Engineer: The target is a type II toxin-antitoxin system HicA family toxin from Methanocorpusculaceae archaeon Ag1.

Target sequence: MPVSKRKFAAVVQKKGFLEVRNRDHVIFVFTDAAGKPNAKIQTKMSHGTGNDISDRLLVFMAKQMKLGKKAELDKYIDCSISEAQYRTILRKQNFHV

Starting nanobody, numbered sequentially: EVQLVESGGGTVQPGGSLRLSCEVSGTTSRVKVTGWDRQAPGKQRELVATIQTSGITRYADSVKGRFAISRDKDKNTVYLEMNNLKPEDTAVYYCDVWEPIRSPTSWRRSWGQGTQVTVSS

The predicted pose of the binder on its target:
Amino acid sequence: MPVSKRKFAAVVQKKGFLEVRNRDHVIFVFTDAAGKPNAKIQTKMSHGTGNDISDRLLVFMAKQMKLGKKAELDKYIDCSISEAQYRTILRKQNFHV
Amino acid sequence: EVQLVESGGGTVQPGGSLRLSCEVSGTTSRVKVTGWDRQAPGKQRELVATIQTSGITRYADSVKGRFAISRDKDKNTVYLEMNNLKPEDTAVYYCDVWEPIRSPTSWRRSWGQGTQVTVSS
């Protein structure tokens, strides 16, 4: 199923990411539980045309978000993986979140 | 550069309420997170609440359900509504902001001079 850029941005911001824009990209930077930026976890997408994120880009973003596979990112986007569960996944990889 | 001015502190009895204000001026377009920290005498500074430019708010567990952070974009002002205040809420409250510097991996934090909140029986 395609994932819209708008839906992706809305979901990740509700689950602990901050949106930062530059000329070429929209960047999502993860935060600790108190909402402070944690630059070690981030992902990005282009401003480009098209409303959807390609499957190829979703595979890349899943790795940047330390979820491993696109299937796990799909669960995060579809709320099968909660923010709390995502923080647990990161803490098991020794990220302080 | 941003400048922050806190106001609204004072002395209240337990169970009382206060509203803190933080006026943020200067070049505010890069600010991504505004928040409130507090520091009680002899203790480390701790985060109380944050609000993101998206409107998402976060709270320390000790204040959830009692405190509410909000923002008036037209006035560049962030508020902290504090209800059901307890003696352990006594502290200097600081407003702070976070903005990216060169990339989203580098962040600048700026803060004000603080406003005293005292909850005494």

Analyst: Every structure and outcome here is computed, not measured.

Engineer: Binder Lys32, in CDR1, grazes target Leu18, Glu19 and Val20. Will arginine in its place strengthen binding?

Analyst: No, predicted binding is about the same, so lysine stays. Arginine hydrogen-bonds to the target's Glu19 backbone, but binder Arg58 loses contacts, perhaps cancelling the benefit.

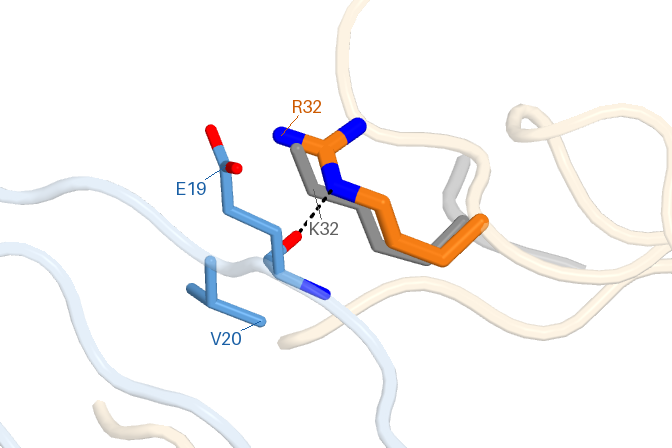
Arginine in place of Lys32 near target Glu19 and Val20, with the old side chain gray, the new orange and target residues blue. The close-ups each come from a single predicted structure, whose polar contacts are dashed; the text counts only contacts that most of the models share.

Engineer: Binder Thr50, in CDR2, hydrogen-bonds to the backbone of target Ala34. True or false: isoleucine there weakens binding.

Analyst: True, in the model. Isoleucine makes no stable contact, and binder Leu47 and Arg58 leave target Ala34, despite new hydrogen bonds elsewhere. It may be too bulky beside this target loop.

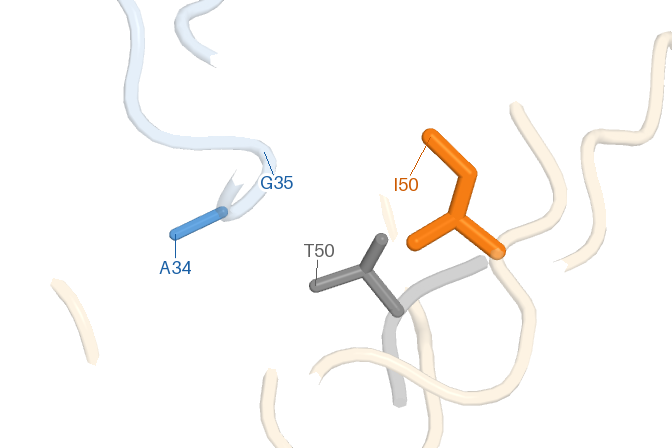
Isoleucine in place of Thr50, with target Ala34 and Gly35.

Engineer: Is valine in place of that same Thr50 a gain or a loss?

Analyst: A predicted wash. Valine, threonine's size but without its hydroxyl, only brushes the loop, while binder Asp96 gains a salt bridge to target Lys36. Size may matter more here than the hydrogen bond.

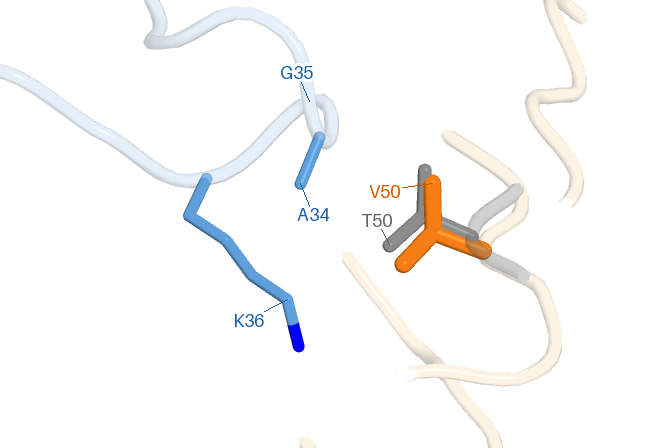
Valine in place of Thr50, with target Ala34, Gly35 and Lys36.

Engineer: What is expected from tryptophan in place of binder Lys32, with its light contacts?

Analyst: Decline. The ring rests on target Val20, but binder Thr50, Ile56 and Arg58 all lose contacts, suggesting that its bulk shifts the binder.

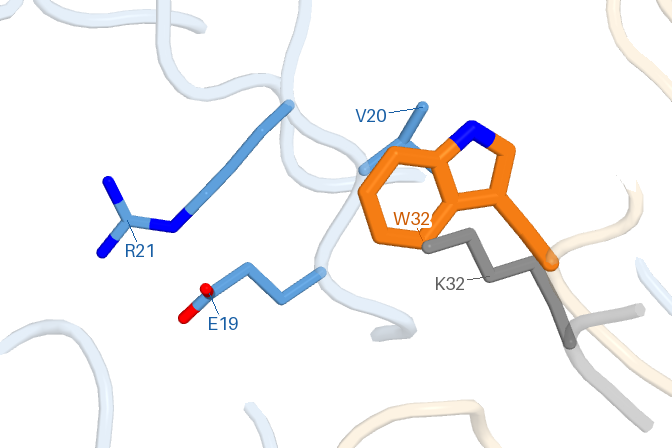
Tryptophan in place of Lys32, with target Glu19, Val20 and Arg21.

Engineer: Binder Pro104, in CDR3, lies against target Ile27 and Val29. Will alanine there tighten binding?

Analyst: Yes, binding is predicted to be stronger, making this the best design so far. Alanine meets target Val20, and its backbone hydrogen-bonds to target Gln42. Removing proline's rigid ring probably lets the loop settle differently.

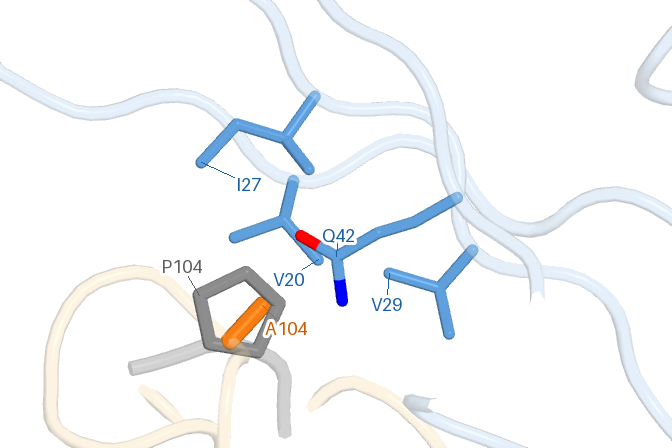
Alanine in place of Pro104, with target Val20, Ile27, Val29 and Gln42.

Engineer: Binder Gln52, in CDR2, touches target Leu18. True or false: the variant with leucine there binds less tightly.

Analyst: False; it is modelled as tighter and becomes the best design so far. Leucine covers target Gly16 and Leu18, plausibly a better match for this nonpolar spot. Binder Lys32 also gains contacts with target Val20 and the Glu19 backbone.

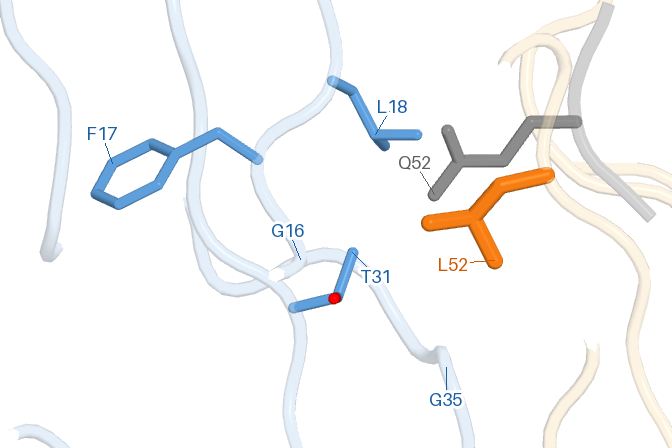
Leucine in place of Gln52, with target Gly16 and Leu18.

Engineer: Binder Thr50 now touches target Gly35 besides bonding to Ala34. Serine in its place: gain or loss?

Analyst: Seemingly neither, by prediction, so threonine stays. Serine keeps the hydrogen bond and gives up Gly35, so the methyl group appears dispensable.

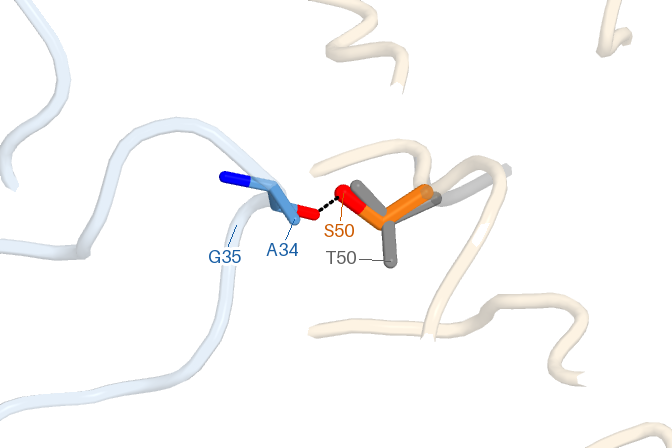
Serine in place of Thr50, with target Ala34 and Gly35.

Engineer: Binder Ser103, in CDR3, hydrogen-bonds to target Asn22. A verdict on the effect of aspartate there?

Analyst: None, as computed. Aspartate preserves the bond and adds contact with target Ile27, though a charge beside that greasy side chain probably offers little.

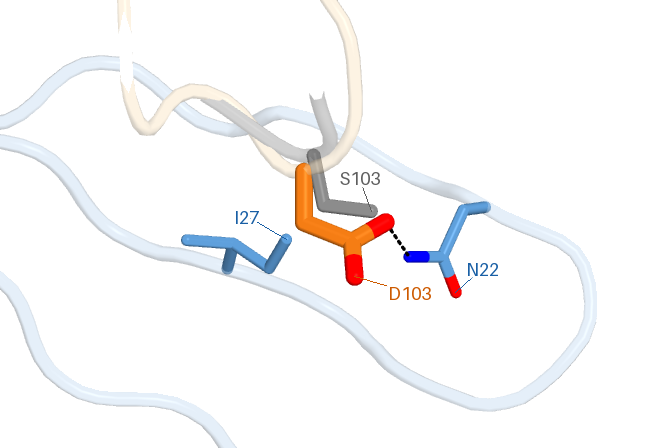
Aspartate in place of Ser103, with target Asn22 and Ile27.

Engineer: Binder Arg58, in CDR2, lies along target Ala33 to Gly35 and forms a salt bridge with target Glu83, near Arg87. Will asparagine there bind more strongly?

Analyst: No, about as strongly in the model. Asparagine keeps only the Ala34 contact. Losing the salt bridge may be offset by ending the repulsion from target Arg87.

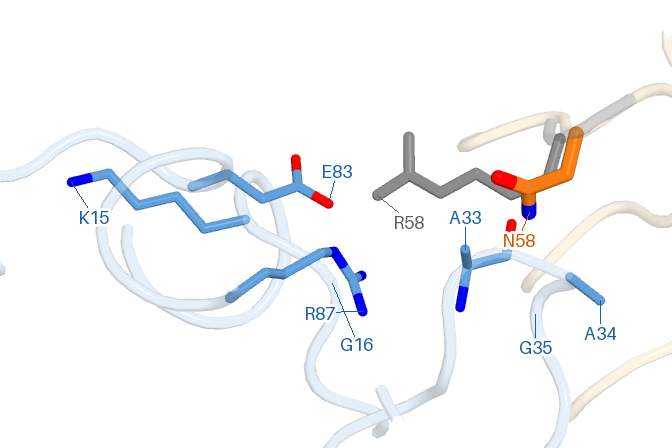
Asparagine in place of Arg58, with target Ala34, Glu83 and Arg87.

Engineer: Binder Lys32 now rests on target Leu18 and Val20 and bonds to the Glu19 backbone. True or false: threonine there loosens binding.

Analyst: True, and the predicted loss is large. Threonine hardly reaches Leu18 or Val20, and the hydrogen bond disappears. Lysine and arginine probably suit this strand by being long and flexible, with a hydrogen-bonding tip.

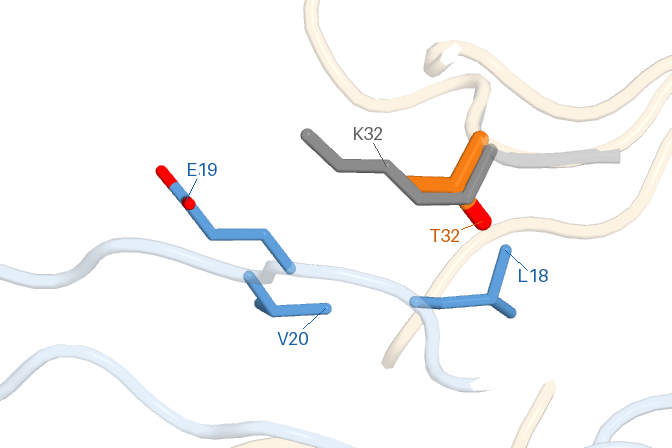
Threonine in place of Lys32, with target Leu18, Glu19 and Val20.

Engineer: Take lysine in place of binder Ser54, glutamine in place of Ile56, tryptophan in place of Ala104 and isoleucine in place of Trp107. On the target, Ser54 grazes Gln13, Ile56 touches Lys14, Ala104 meets Val20 and Gln42, and Trp107 spans Leu18, Val20, Val29 and Pro37. Gain or loss?

Analyst: A large predicted loss. Lys54 and Gln56 contact target Gln13. Trp104 spreads over the hydrophobic strands without the Gln42 bond, and Ile107 keeps only Pro37. Moving the big ring may be costly, but no swap is isolated.

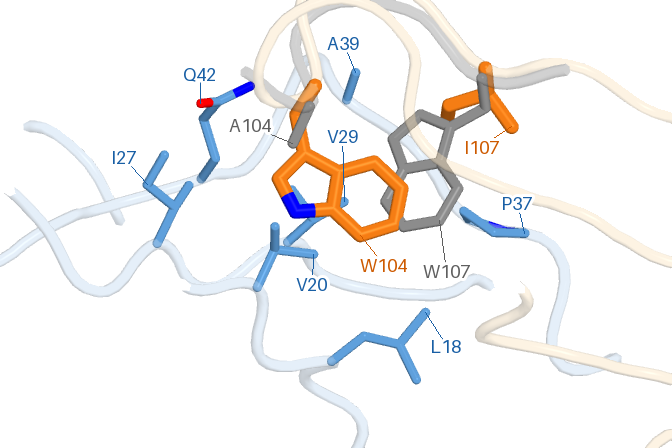
Tryptophan in place of Ala104 and isoleucine in place of Trp107, with target Leu18, Val20, Val29 and Pro37.

Engineer: Binder Pro100, in CDR3, sits against target Val20. Your forecast for isoleucine there?

Analyst: Decline. Isoleucine still meets Val20, but binder Lys32 loses that contact and Thr50 loses its hydrogen bond, while other contacts shift. Proline may be holding the loop in shape.

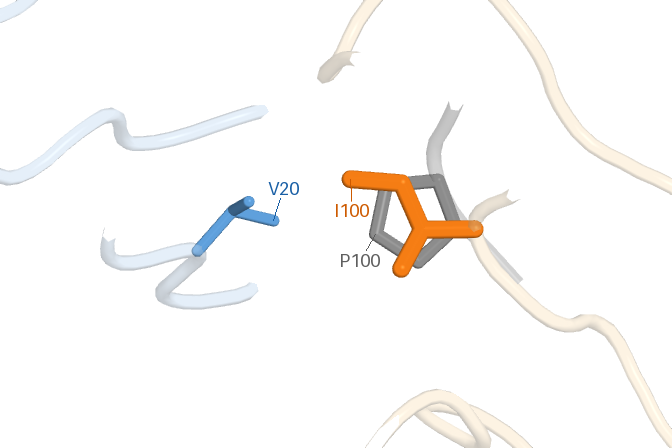
Isoleucine in place of Pro100, with target Val20.

Engineer: Consider threonine in place of binder Trp98, serine in place of Ala104, valine in place of Thr105 and isoleucine in place of Trp107. Trp98 covers target Lys36 and Pro37, Thr105 skims target Ala39 and Gln42, and the others sit as before. Will binding strengthen?

Analyst: No, it is predicted to be far weaker, and the binder cannot be placed reliably. Removing both tryptophans plausibly strips away too much hydrophobic surface, though the blame can't be divided.

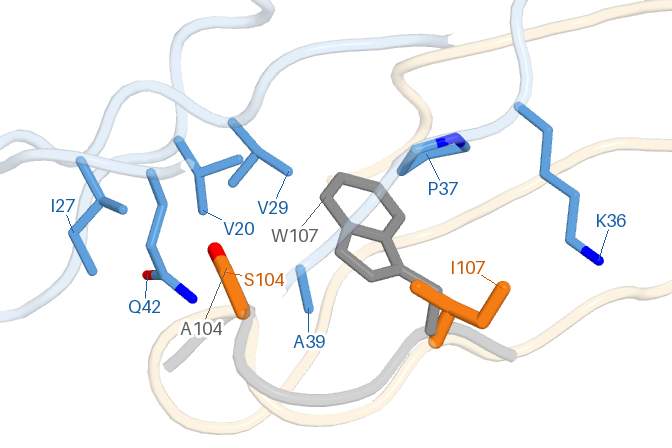
Isoleucine in place of Trp107 and serine in place of Ala104, with target Val20, Val29, Pro37 and Gln42.

Engineer: True or false: methionine alone in place of binder Ala104, which contacts target Val20 and Gln42, weakens binding.

Analyst: True, as modelled. Methionine touches target Val20 and Ile27, but the Gln42 bond goes, as does binder Ser103's bond to target Asn22. The longer side chain probably displaces the loop.

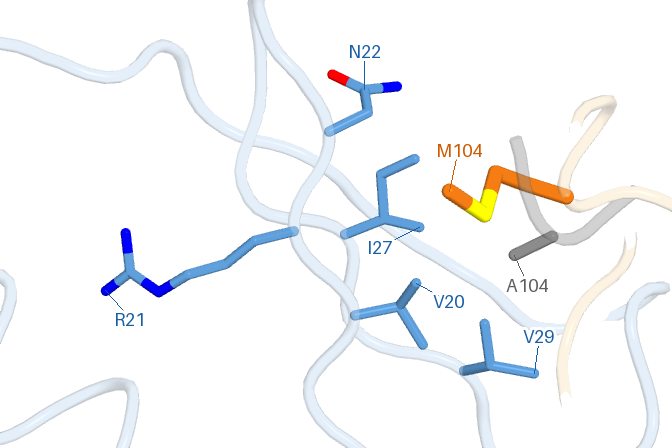
Methionine in place of Ala104, with target Val20, Asn22 and Ile27.

Engineer: Is phenylalanine in place of binder Trp107, over target Leu18, Val20, Val29 and Pro37, a gain or a loss?

Analyst: Apparently a wash in predicted binding, so tryptophan stays. Phenylalanine keeps all those contacts except Val20, suggesting that a smaller aromatic ring suffices.

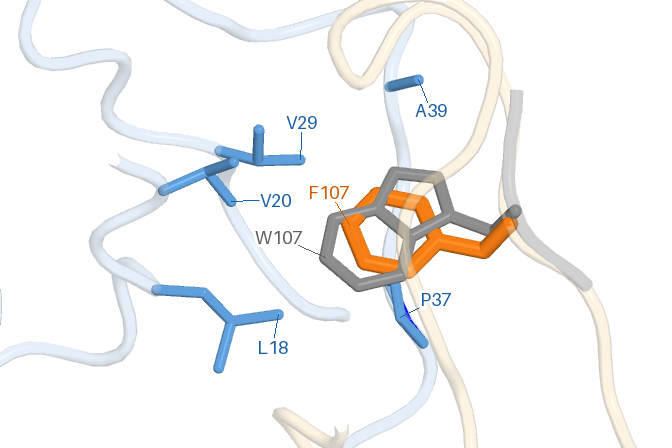
Phenylalanine in place of Trp107, with target Leu18, Val20, Val29 and Pro37.

Engineer: Now glutamine in place of binder Leu52, glutamate in place of Arg102, glycine in place of Ala104 and aspartate in place of Ser106. Leu52 covers target Gly16 and Leu18, Ala104 meets target Val20 and Gln42, and the others have no lasting contact. In a word?

Analyst: Decline, by prediction. Gln52 loses Gly16, Gly104 makes only faint contacts, and neither acid engages the target. Undoing the helpful leucine probably contributes, but the other swaps may too.

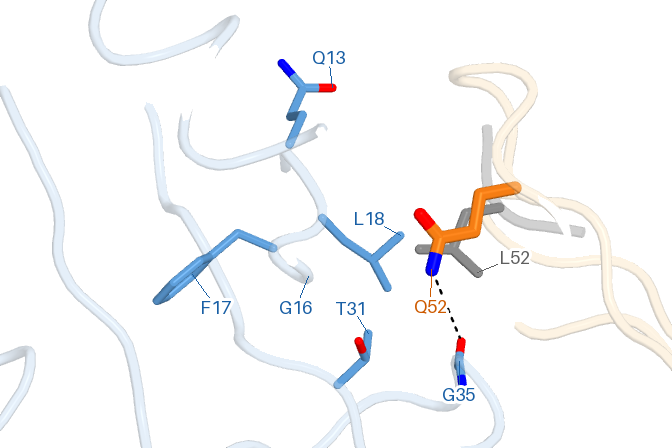
Glutamine in place of Leu52, with target Gly16 and Leu18.

Engineer: Binder Thr105 only skims target Ala39 and Gln42. Will serine there strengthen binding?

Analyst: No, computed binding is about equal, so the swap isn't kept. Serine just brushes Ala39; this position seems to contribute little.

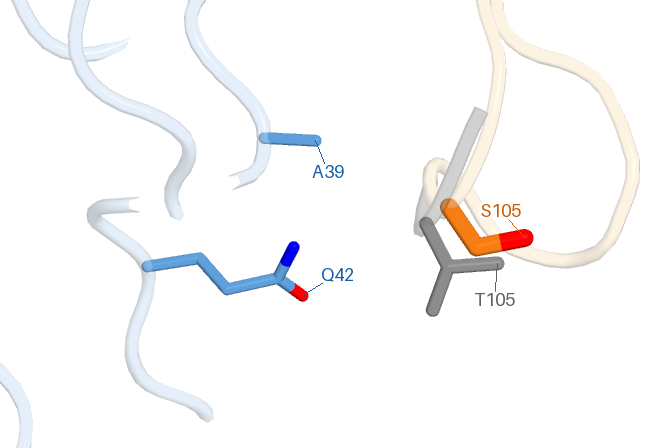
Serine in place of Thr105, with target Ala39 and Gln42.

Engineer: True or false: leucine in place of binder Ser103, the partner of target Asn22, binds less tightly.

Analyst: False; predicted binding is roughly equal. Leucine leans on Asn22 without a hydrogen bond, so that bond looks optional.

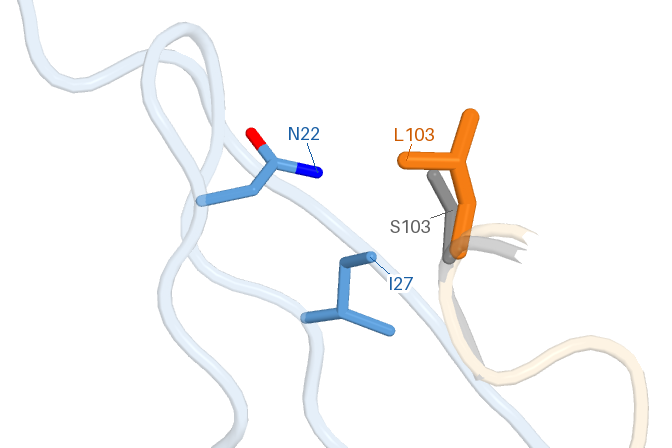
Leucine in place of Ser103, with target Asn22 and Ile27.

Engineer: Take serine in place of binder Thr53, valine in place of Ile56, threonine in place of Glu99 and serine in place of Thr105. Ile56 touches target Lys14, Thr105 skims target Ala39 and Gln42, and the others make no stable contact. Gain or loss?

Analyst: A predicted gain, and all four carry forward. Ser53 grazes target Leu18, and the other contacts are essentially unchanged, so they don't explain it. Ser105 alone made no difference, and the rest aren't isolated.

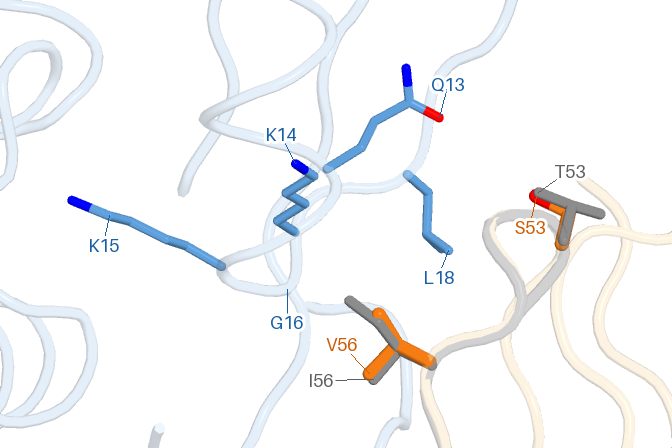
Valine in place of Ile56 and serine in place of Thr53, with target Lys14 and Leu18.

Engineer: Which design is best overall?

Analyst: That one, with Leu52, Ser53, Val56, Thr99, Ala104 and Ser105. It is predicted to bind far better than the starting nanobody, with a confidently modelled interface.

Final sequence: EVQLVESGGGTVQPGGSLRLSCEVSGTTSRVKVTGWDRQAPGKQRELVATILSSGVTRYADSVKGRFAISRDKDKNTVYLEMNNLKPEDTAVYYCDVWTPIRSASSWRRSWGQGTQVTVSS

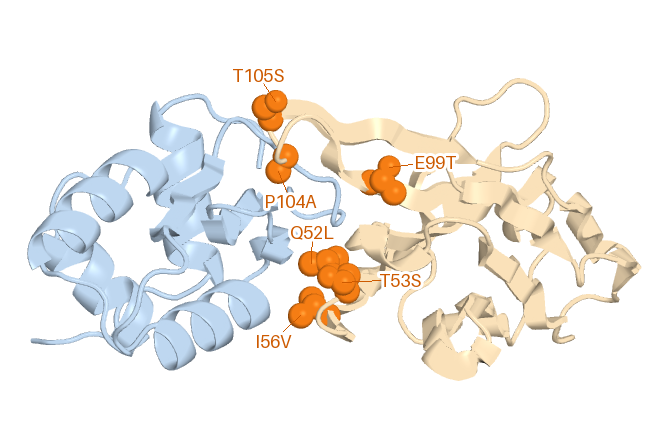
The final complex, with the target pale blue, the binder pale orange and side chains that differ from the start as orange spheres.

Engineer: What does this target want from a binder?

Analyst: The predictions favor covering its hydrophobic patch of Leu18, Val20, Val29 and Pro37. On the binder, that means an aromatic ring at 107, leucine at 52, proline at 100 and probably tryptophan at 98, though that was never changed alone. Position 32 favors a long, flexible side chain that reaches the target's Glu19 backbone. Position 104 favors alanine, with its backbone bonded to target Gln42, and position 50 something small beside target Ala34. Positions 58, 103 and 105 look tolerant.

The predictions argue against threonine or tryptophan at 32, isoleucine at 50 or 100, proline or methionine at 104, and the combinations that remove the ring at 107. Throughout, they suggest that a new contact is worth little if it unsettles the existing ones.